# Nanobody variants against a type III secretion protein

The target, a type III secretion protein: MQYNDTYPQMMACRQLAMEQNQKLFDQANALSRSAFQLLERPDLDSELFDQYLHLRGKAEALFREAIDHLGVLNEHFPAPSSLHENERSRNVQIAKEVA

The starting nanobody, numbered sequentially along its chain: QVQLQESGGGLVQAGGSLRLSCAASGRPISRRTMGWYRQAPGKEREFVATISRGGSTYYADSVKGRFTISRDNAKNTVYLQMNSLKPEDTAVYYCAASKVDVDEPVAGLEAIYDYWGQGTQVTVSS

Here is the predicted structure of the unmutated complex.
């Protein structure tokens, strides 16, 4: 990550990556909410429960993708404040990205 | 387990119409959310339309008012009627099926679809 015109380009890339990352989390949350709605149906049975498990599995996979994407983007496009805090906050930041 | 085969694509002049069909085999579509997607060269596949088990429909803004999705559960077939076609509608159109029945807002998410057809080409000349 060096200098001249590259820092503004890195921050633009970071912004685009963060927007894509938020989209992944939003989609995962929407799948999770839709899955829980199946459990709330008054006609809940084994078929609807199987549909719930299927949709929950899709939500979990998308959450994991979003979390992995967040870790990669922070490694490649660090936030400005994280560049000053890397030595002090490294373990905390890693825990946040893994969680 | 479910196989999907699209048909009805082709070359059409702007302003024209086409009707795409998606014949399903293996299992009934009557309990499934079904959808249409399209992909132009060099672009990501994009949502076009979806129809739930109960017949609720949802469309991408770019096709709303021009395209109509429908289903015939007795024939195990889904249709896409495309009217007022524009050159920007040129793409390969894919039929998709979910293992579950879901509605808006998640019915437009590509991730819910488990089975995909091979696609049919639609080309709209200006």
């Amino acid at each position: 990550m060096q200098y001249n015109d590259t820092y503004p380009q890195m921050m633009a890339c970071r912004q685009l990556a963060m927007e894509q990352n938020q989209k992944l989390f939003d989609q995962a949350n929407a799948l999770s909410r839709s899955a829980f709605q199946l459990l709330e149906r008054p006609d809940l049975d084994s078929e609807l429960f199987d549909q719930y498990l299927h949709l929950r599995g899709k939500a979990e996979a998308l959450f994991r993708e979003a979390i992995d994407h967040l870790g990669v983007l922070n490694e490649h496009f660090p936030a400005p404040s994280s560049l000053h805090e890397n030595e002090r906050s490294r373990n905390v930041q890693i825990a946040k990205e893994v969680a | 387990q479910v196989q999907l085969q699209e048909s009805g694509g082709g070359l059409v002049q702007a302003g024209g119409s086409l009707r795409l069909s998606c014949a399903a085999s293996g299992r009934p579509i009557s309990r499934r959310t079904m959808g249409w997607y399209r992909q132009a060269p060099g672009k990501e596949r994009e949502f076009v339309a979806t129809i739930s088990r109960g017949g609720s429909t949802y469309y991408a803004d770019s096709v709303k008012g021009r395209f109509t999705i429908s289903r015939d559960n007795a024939k195990n077939t889904v249709y896409l009627q495309m009217n007022s076609l524009k050159p920007e509608d040129t793409a390969v159109y894919y039929c998709a099926a979910s293992k579950v029945d879901v509605d808006e807002p998640v019915a437009g998410l590509e991730a819910i679809y488990d089975y995909w057809g091979q696609g049919t080409q639609v080309t709209v000349s200006s």

All structures and outcomes here are computed predictions, with nothing measured in the lab.

## CDR3 along the target's helices

Would V106F likely compromise the binder's hold on the target?

Result: Yes, the predicted hold weakens, so the start remains the working design. In the binder's CDR3 loop, Val106 rests against target Ala30, Leu31 and Ser34. With phenylalanine there is no reliable pose, suggesting that the ring is too bulky for this helical surface.

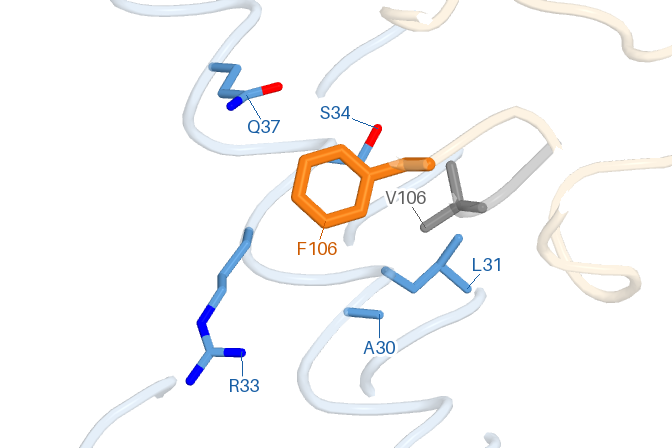
V106F is shown with the old side chain gray, the new one orange, and target Ala30, Leu31, Arg33, Ser34 and Gln37 blue. Throughout, dashed lines are the polar contacts of just the one model drawn; a bond that most other predictions lack is treated as absent in the text.

Should P105E with I112F be considered a downgrade from the working design?

Result: No, it is a predicted upgrade, and both changes carry forward. Binder Pro105 has no steady contact, whereas Glu105 meets target Ala30 and forms a salt bridge with Arg33. Binder Ile112 only grazes target Leu31, Leu55 and Lys58, while Phe112 settles against Leu55. The charge pairing, the hydrophobic contact or both could explain the gain.

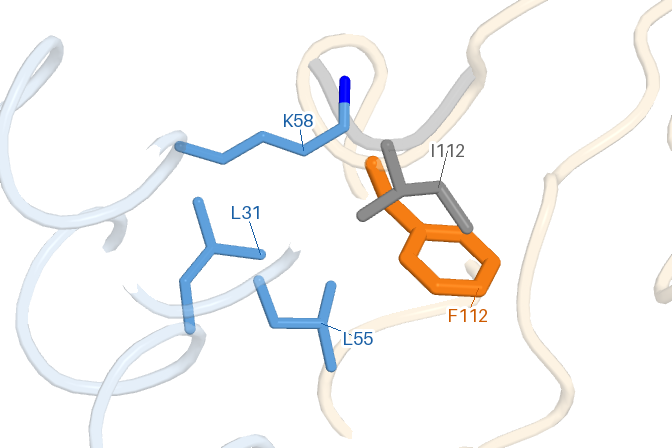
I112F is shown beside target Leu31, Leu55 and Lys58.

Does A111W reduce predicted binding?

Result: Yes, sharply. Binder Ala111 hydrogen-bonds through its backbone to target Lys58, and the variant cannot be placed with confidence. Tryptophan has the same backbone, so its large side chain probably obstructs that close approach.

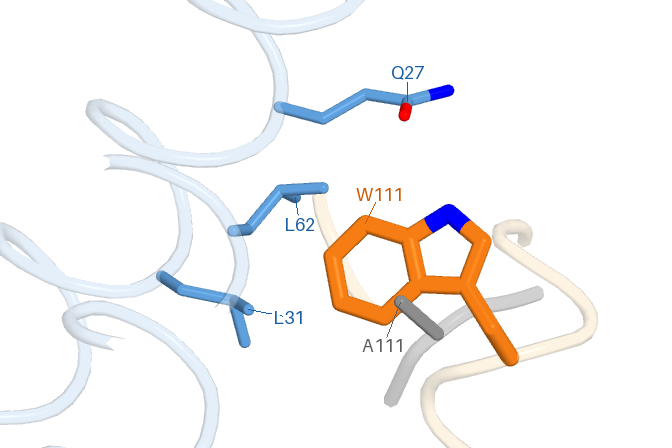
A111W is shown near target Gln27, Leu31 and Leu62.

Would D114I likely loosen the binder's hold?

Result: Yes, the predicted loss is large. Binder Asp114 lies against target His54, hydrogen-bonds to it and forms a salt bridge with Lys58. Isoleucine's side chain can supply neither polar interaction, which may be why no dependable pose emerges.

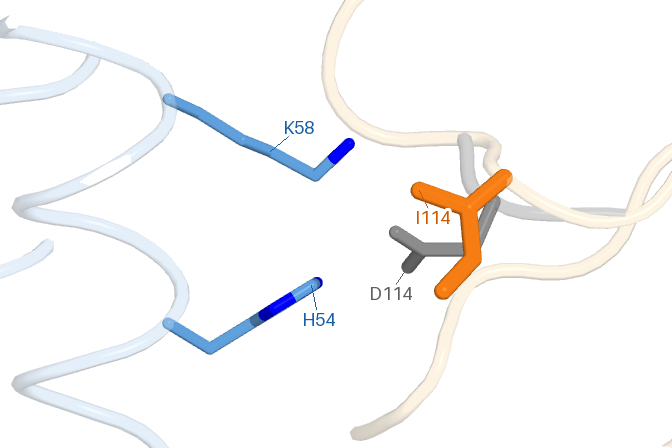
D114I is laid onto the earlier design's pose beside target His54 and Lys58.

Is D103S with D114Q a downgrade from the working design?

Result: Yes, a steep one in the prediction. Binder Asp103 hydrogen-bonds to target Gln37, and Asp114 engages target His54 and Lys58. The replacements are polar but uncharged, and the variant's placement is uncertain. Losing the salt bridge is a plausible cause, though this pair does not separate the changes.

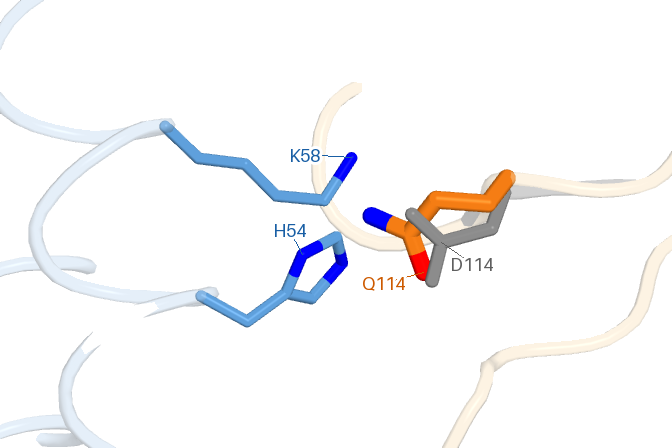
D114Q is overlaid on the earlier design's pose with target His54 and Lys58.

Does V100K with V106W reduce predicted binding?

Result: Yes, greatly. Binder Val100 contacts target Gln51, and Val106 sits on target Ala30, Leu31 and Ser34. With a long, charged lysine and a bulky tryptophan, no convincing pose remains. Crowding at 106 would agree with V106F, but either change could be responsible.

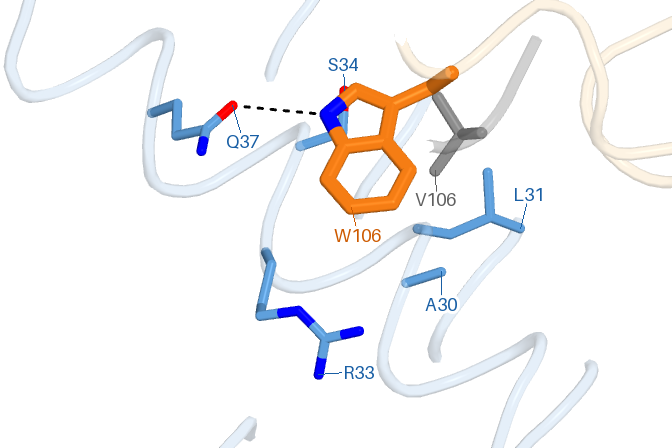
V106W is shown with target Ala30, Leu31, Arg33, Ser34 and Gln37.

## Around target Gln37, His54 and Lys58

Would D103V likely compromise the hold?

Result: Unlikely; the predicted hold stays about the same, and the change is not kept. Binder Asp103's hydrogen bond to target Gln37 gives way to valine packing against target Ser34, so that bond appears dispensable.

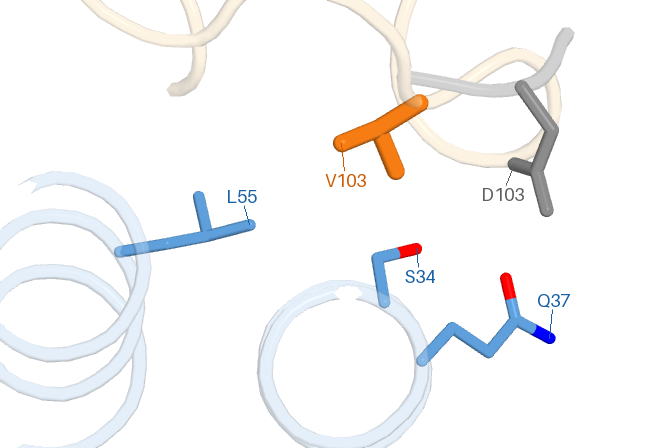
D103V is shown near target Ser34, Gln37 and Leu55.

Should Y113G count as a downgrade?

Result: Yes, a large predicted downgrade. Binder Tyr113 only brushes target Lys58, so direct contacts do not explain why the variant lacks a reliable pose. The ring may support the shape of CDR3, which flexible glycine could loosen.

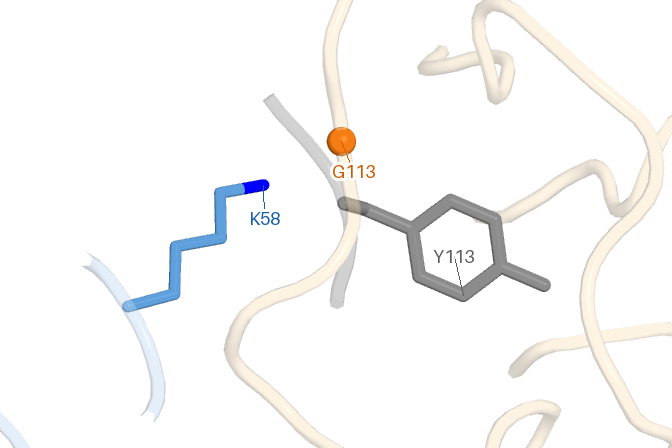
Y113G is shown beside target Lys58.

Does D114H reduce predicted binding?

Result: Yes, by a wide margin. Histidine can hydrogen-bond, but it is larger than binder Asp114 and lacks the negative charge that pairs with target Lys58. Either difference could explain why the complex becomes uncertain.

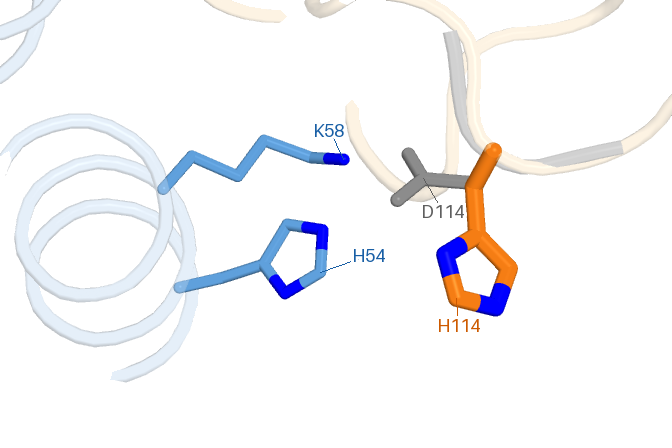
D114H is placed on the earlier design's pose next to target His54 and Lys58.

Would D114L likely weaken the hold?

Result: Yes, the expected hold is far weaker. Leucine branches much like aspartate but cannot reproduce its polar bonds to target His54 and Lys58, and no trustworthy pose results. A similar outline seems insufficient here.

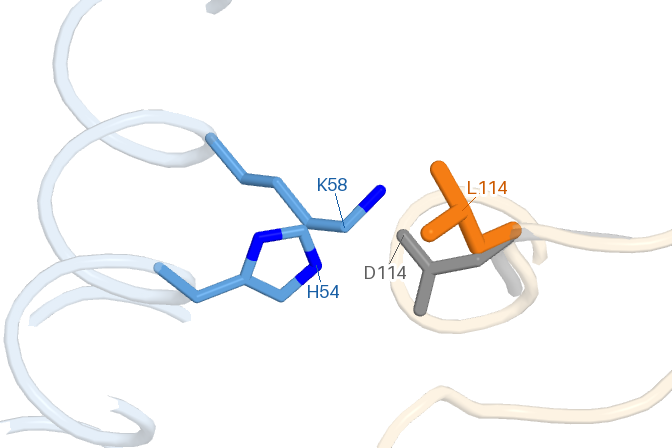
D114L is laid onto the earlier design's pose with target His54 and Lys58.

Is D103F a step down from the working design?

Result: No, it is predicted to be essentially a lateral move and is not kept. Phe103 gives up the hydrogen bond to target Gln37 and finds no steady partner. Neighboring binder Val102 gains contact with target Leu38 and Leu55, although there may be little loss to offset.

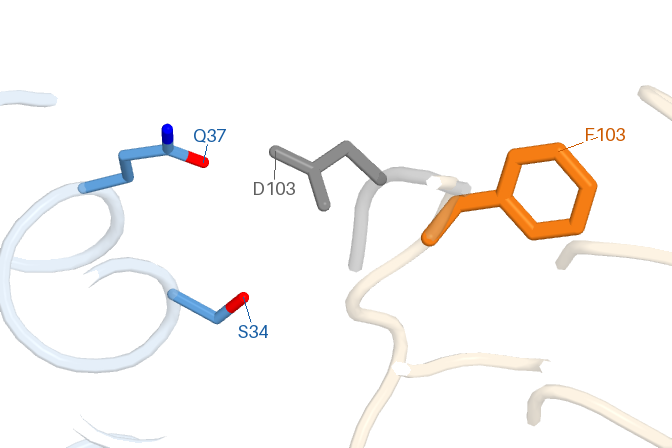
D103F is shown with target Ser34 and Gln37.

Does D103E reduce predicted binding?

Result: No, it holds about level, and the working design stays as it is. The longer Glu103 keeps the charge but makes no consistent target contact, and binder Glu105 loses its salt bridge to target Arg33. Neither that bridge nor the bond to target Gln37 seems essential in this setting.

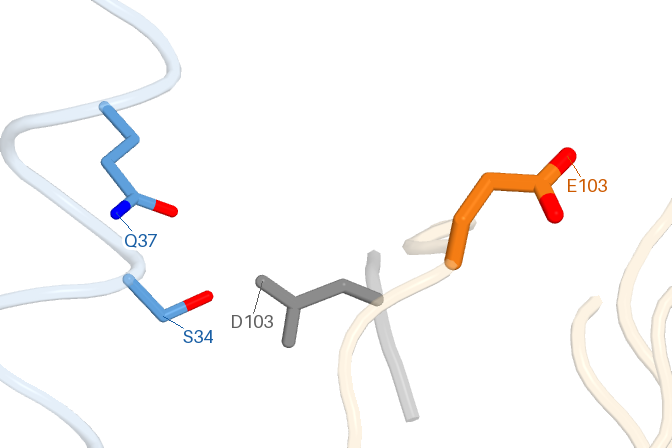
D103E is shown beside target Ser34 and Gln37.

Would D114E likely compromise the hold?

Result: Yes, the predicted hold suffers severely. Glutamate keeps binder Asp114's charge and adds just one methylene group, yet the variant has no dependable placement. Target His54 and Lys58 apparently call for a carboxylate at aspartate's particular reach.

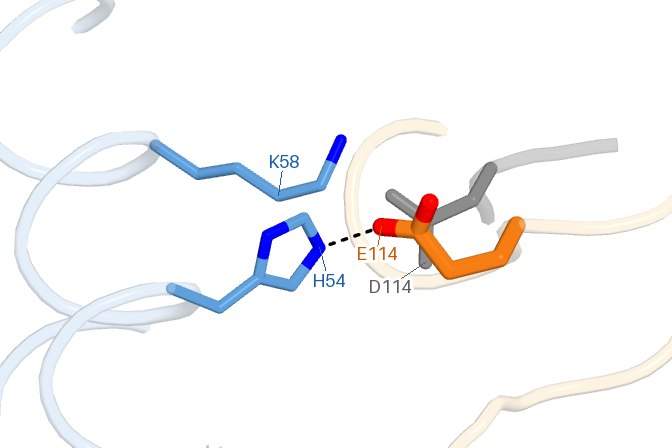
D114E is shown next to target His54 and Lys58.

Should Y113I with D114I be considered a downgrade?

Result: Yes, a major predicted downgrade. The binder loses both the ring that skims target Lys58 and the carboxylate that engages target His54 and Lys58, leaving its pose unresolved. D114I alone causes a large drop, so the effect of Y113I cannot be judged.

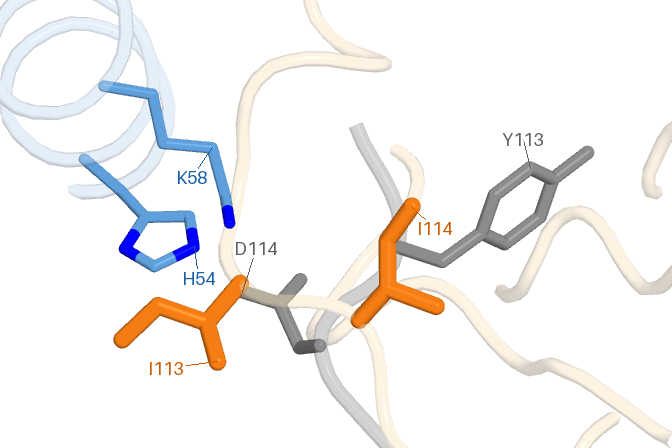
Y113I and D114I are overlaid on the earlier design's pose beside target His54 and Lys58.

## Around target Gln51 and Gln27

Does V100T reduce predicted binding?

Result: No, it increases it greatly, and V100T joins the working design. Binder Val100 touches target Gln51, whereas Thr100 lies against both Gln51 and His54. Binder Asp103 also gains a hydrogen bond to target Ser34. Threonine keeps valine's branched shape but swaps a methyl for a hydroxyl, which may suit these polar neighbors, although no hydrogen bond from Thr100 to the target appears.

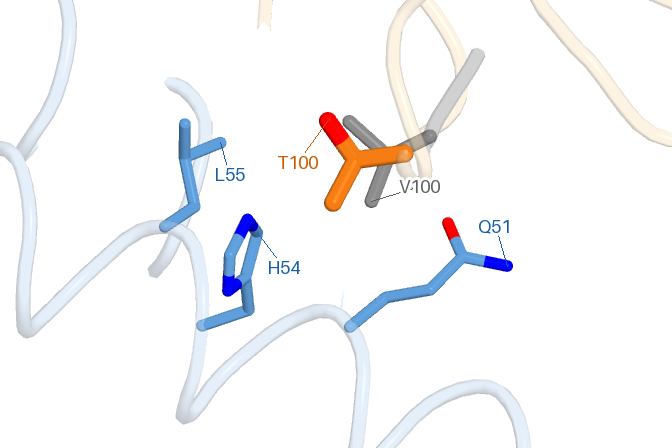
V100T is shown with target Gln51, His54 and Leu55.

Would L109I likely loosen the hold?

Result: Unlikely; the predicted hold tightens, and the change is kept. Both side chains rest on target Gln27 and Leu31, so local contacts do not explain the gain. Elsewhere, binder framework residue Glu44 gains a salt bridge to target Lys23, binder Thr100 trades target Gln51 and His54 for Leu55, and binder Val106 leaves target Ser34. Branching closer to the backbone may subtly reseat the nanobody.

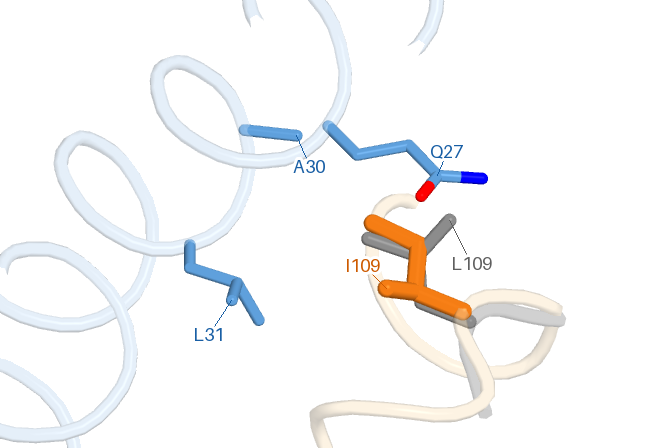
L109I is shown near target Gln27, Ala30 and Leu31.

## The whole interface

The best design carries V100T, P105E, L109I and I112F, and is predicted to bind far better than the start.

Its sequence: QVQLQESGGGLVQAGGSLRLSCAASGRPISRRTMGWYRQAPGKEREFVATISRGGSTYYADSVKGRFTISRDNAKNTVYLQMNSLKPEDTAVYYCAASKTDVDEEVAGIEAFYDYWGQGTQVTVSS

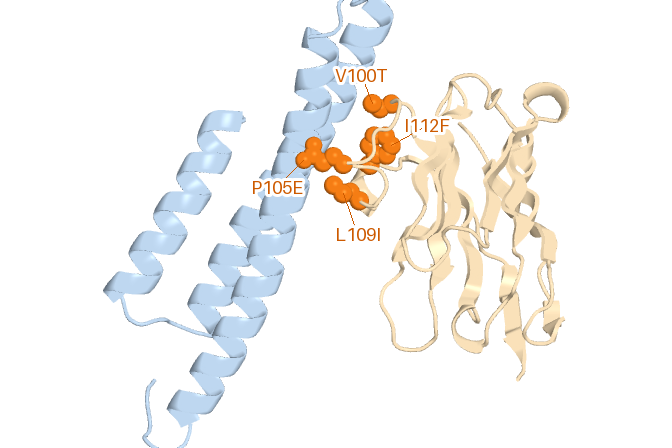
The final complex shows the target in pale blue and the binder in pale orange, with side chains that differ from the start as orange spheres.

What does this target want from a binder?

The predictions favor an interface carried by CDR3, with binder Asp114 facing target His54 and Lys58. They prefer compact branched residues along the helices: threonine at binder position 100, valine at 106 and isoleucine at 109. They also favor a small Ala111, whose backbone bonds to target Lys58, and keeping Tyr113.

Binder Glu105 and Phe112 are favored as a pair, placing an acid by target Arg33 and a ring against target Leu31 and Leu55. Outside CDR3, binder Arg31 and Arg53 form salt bridges with target Glu47, as binder Glu44 does with target Lys23, though no variant changes these residues. Binder position 103 accepts varied side chains with little predicted effect.

The predictions argue against large aromatics at binder positions 106 and 111, glycine at 113, and every replacement tried for Asp114, even glutamate.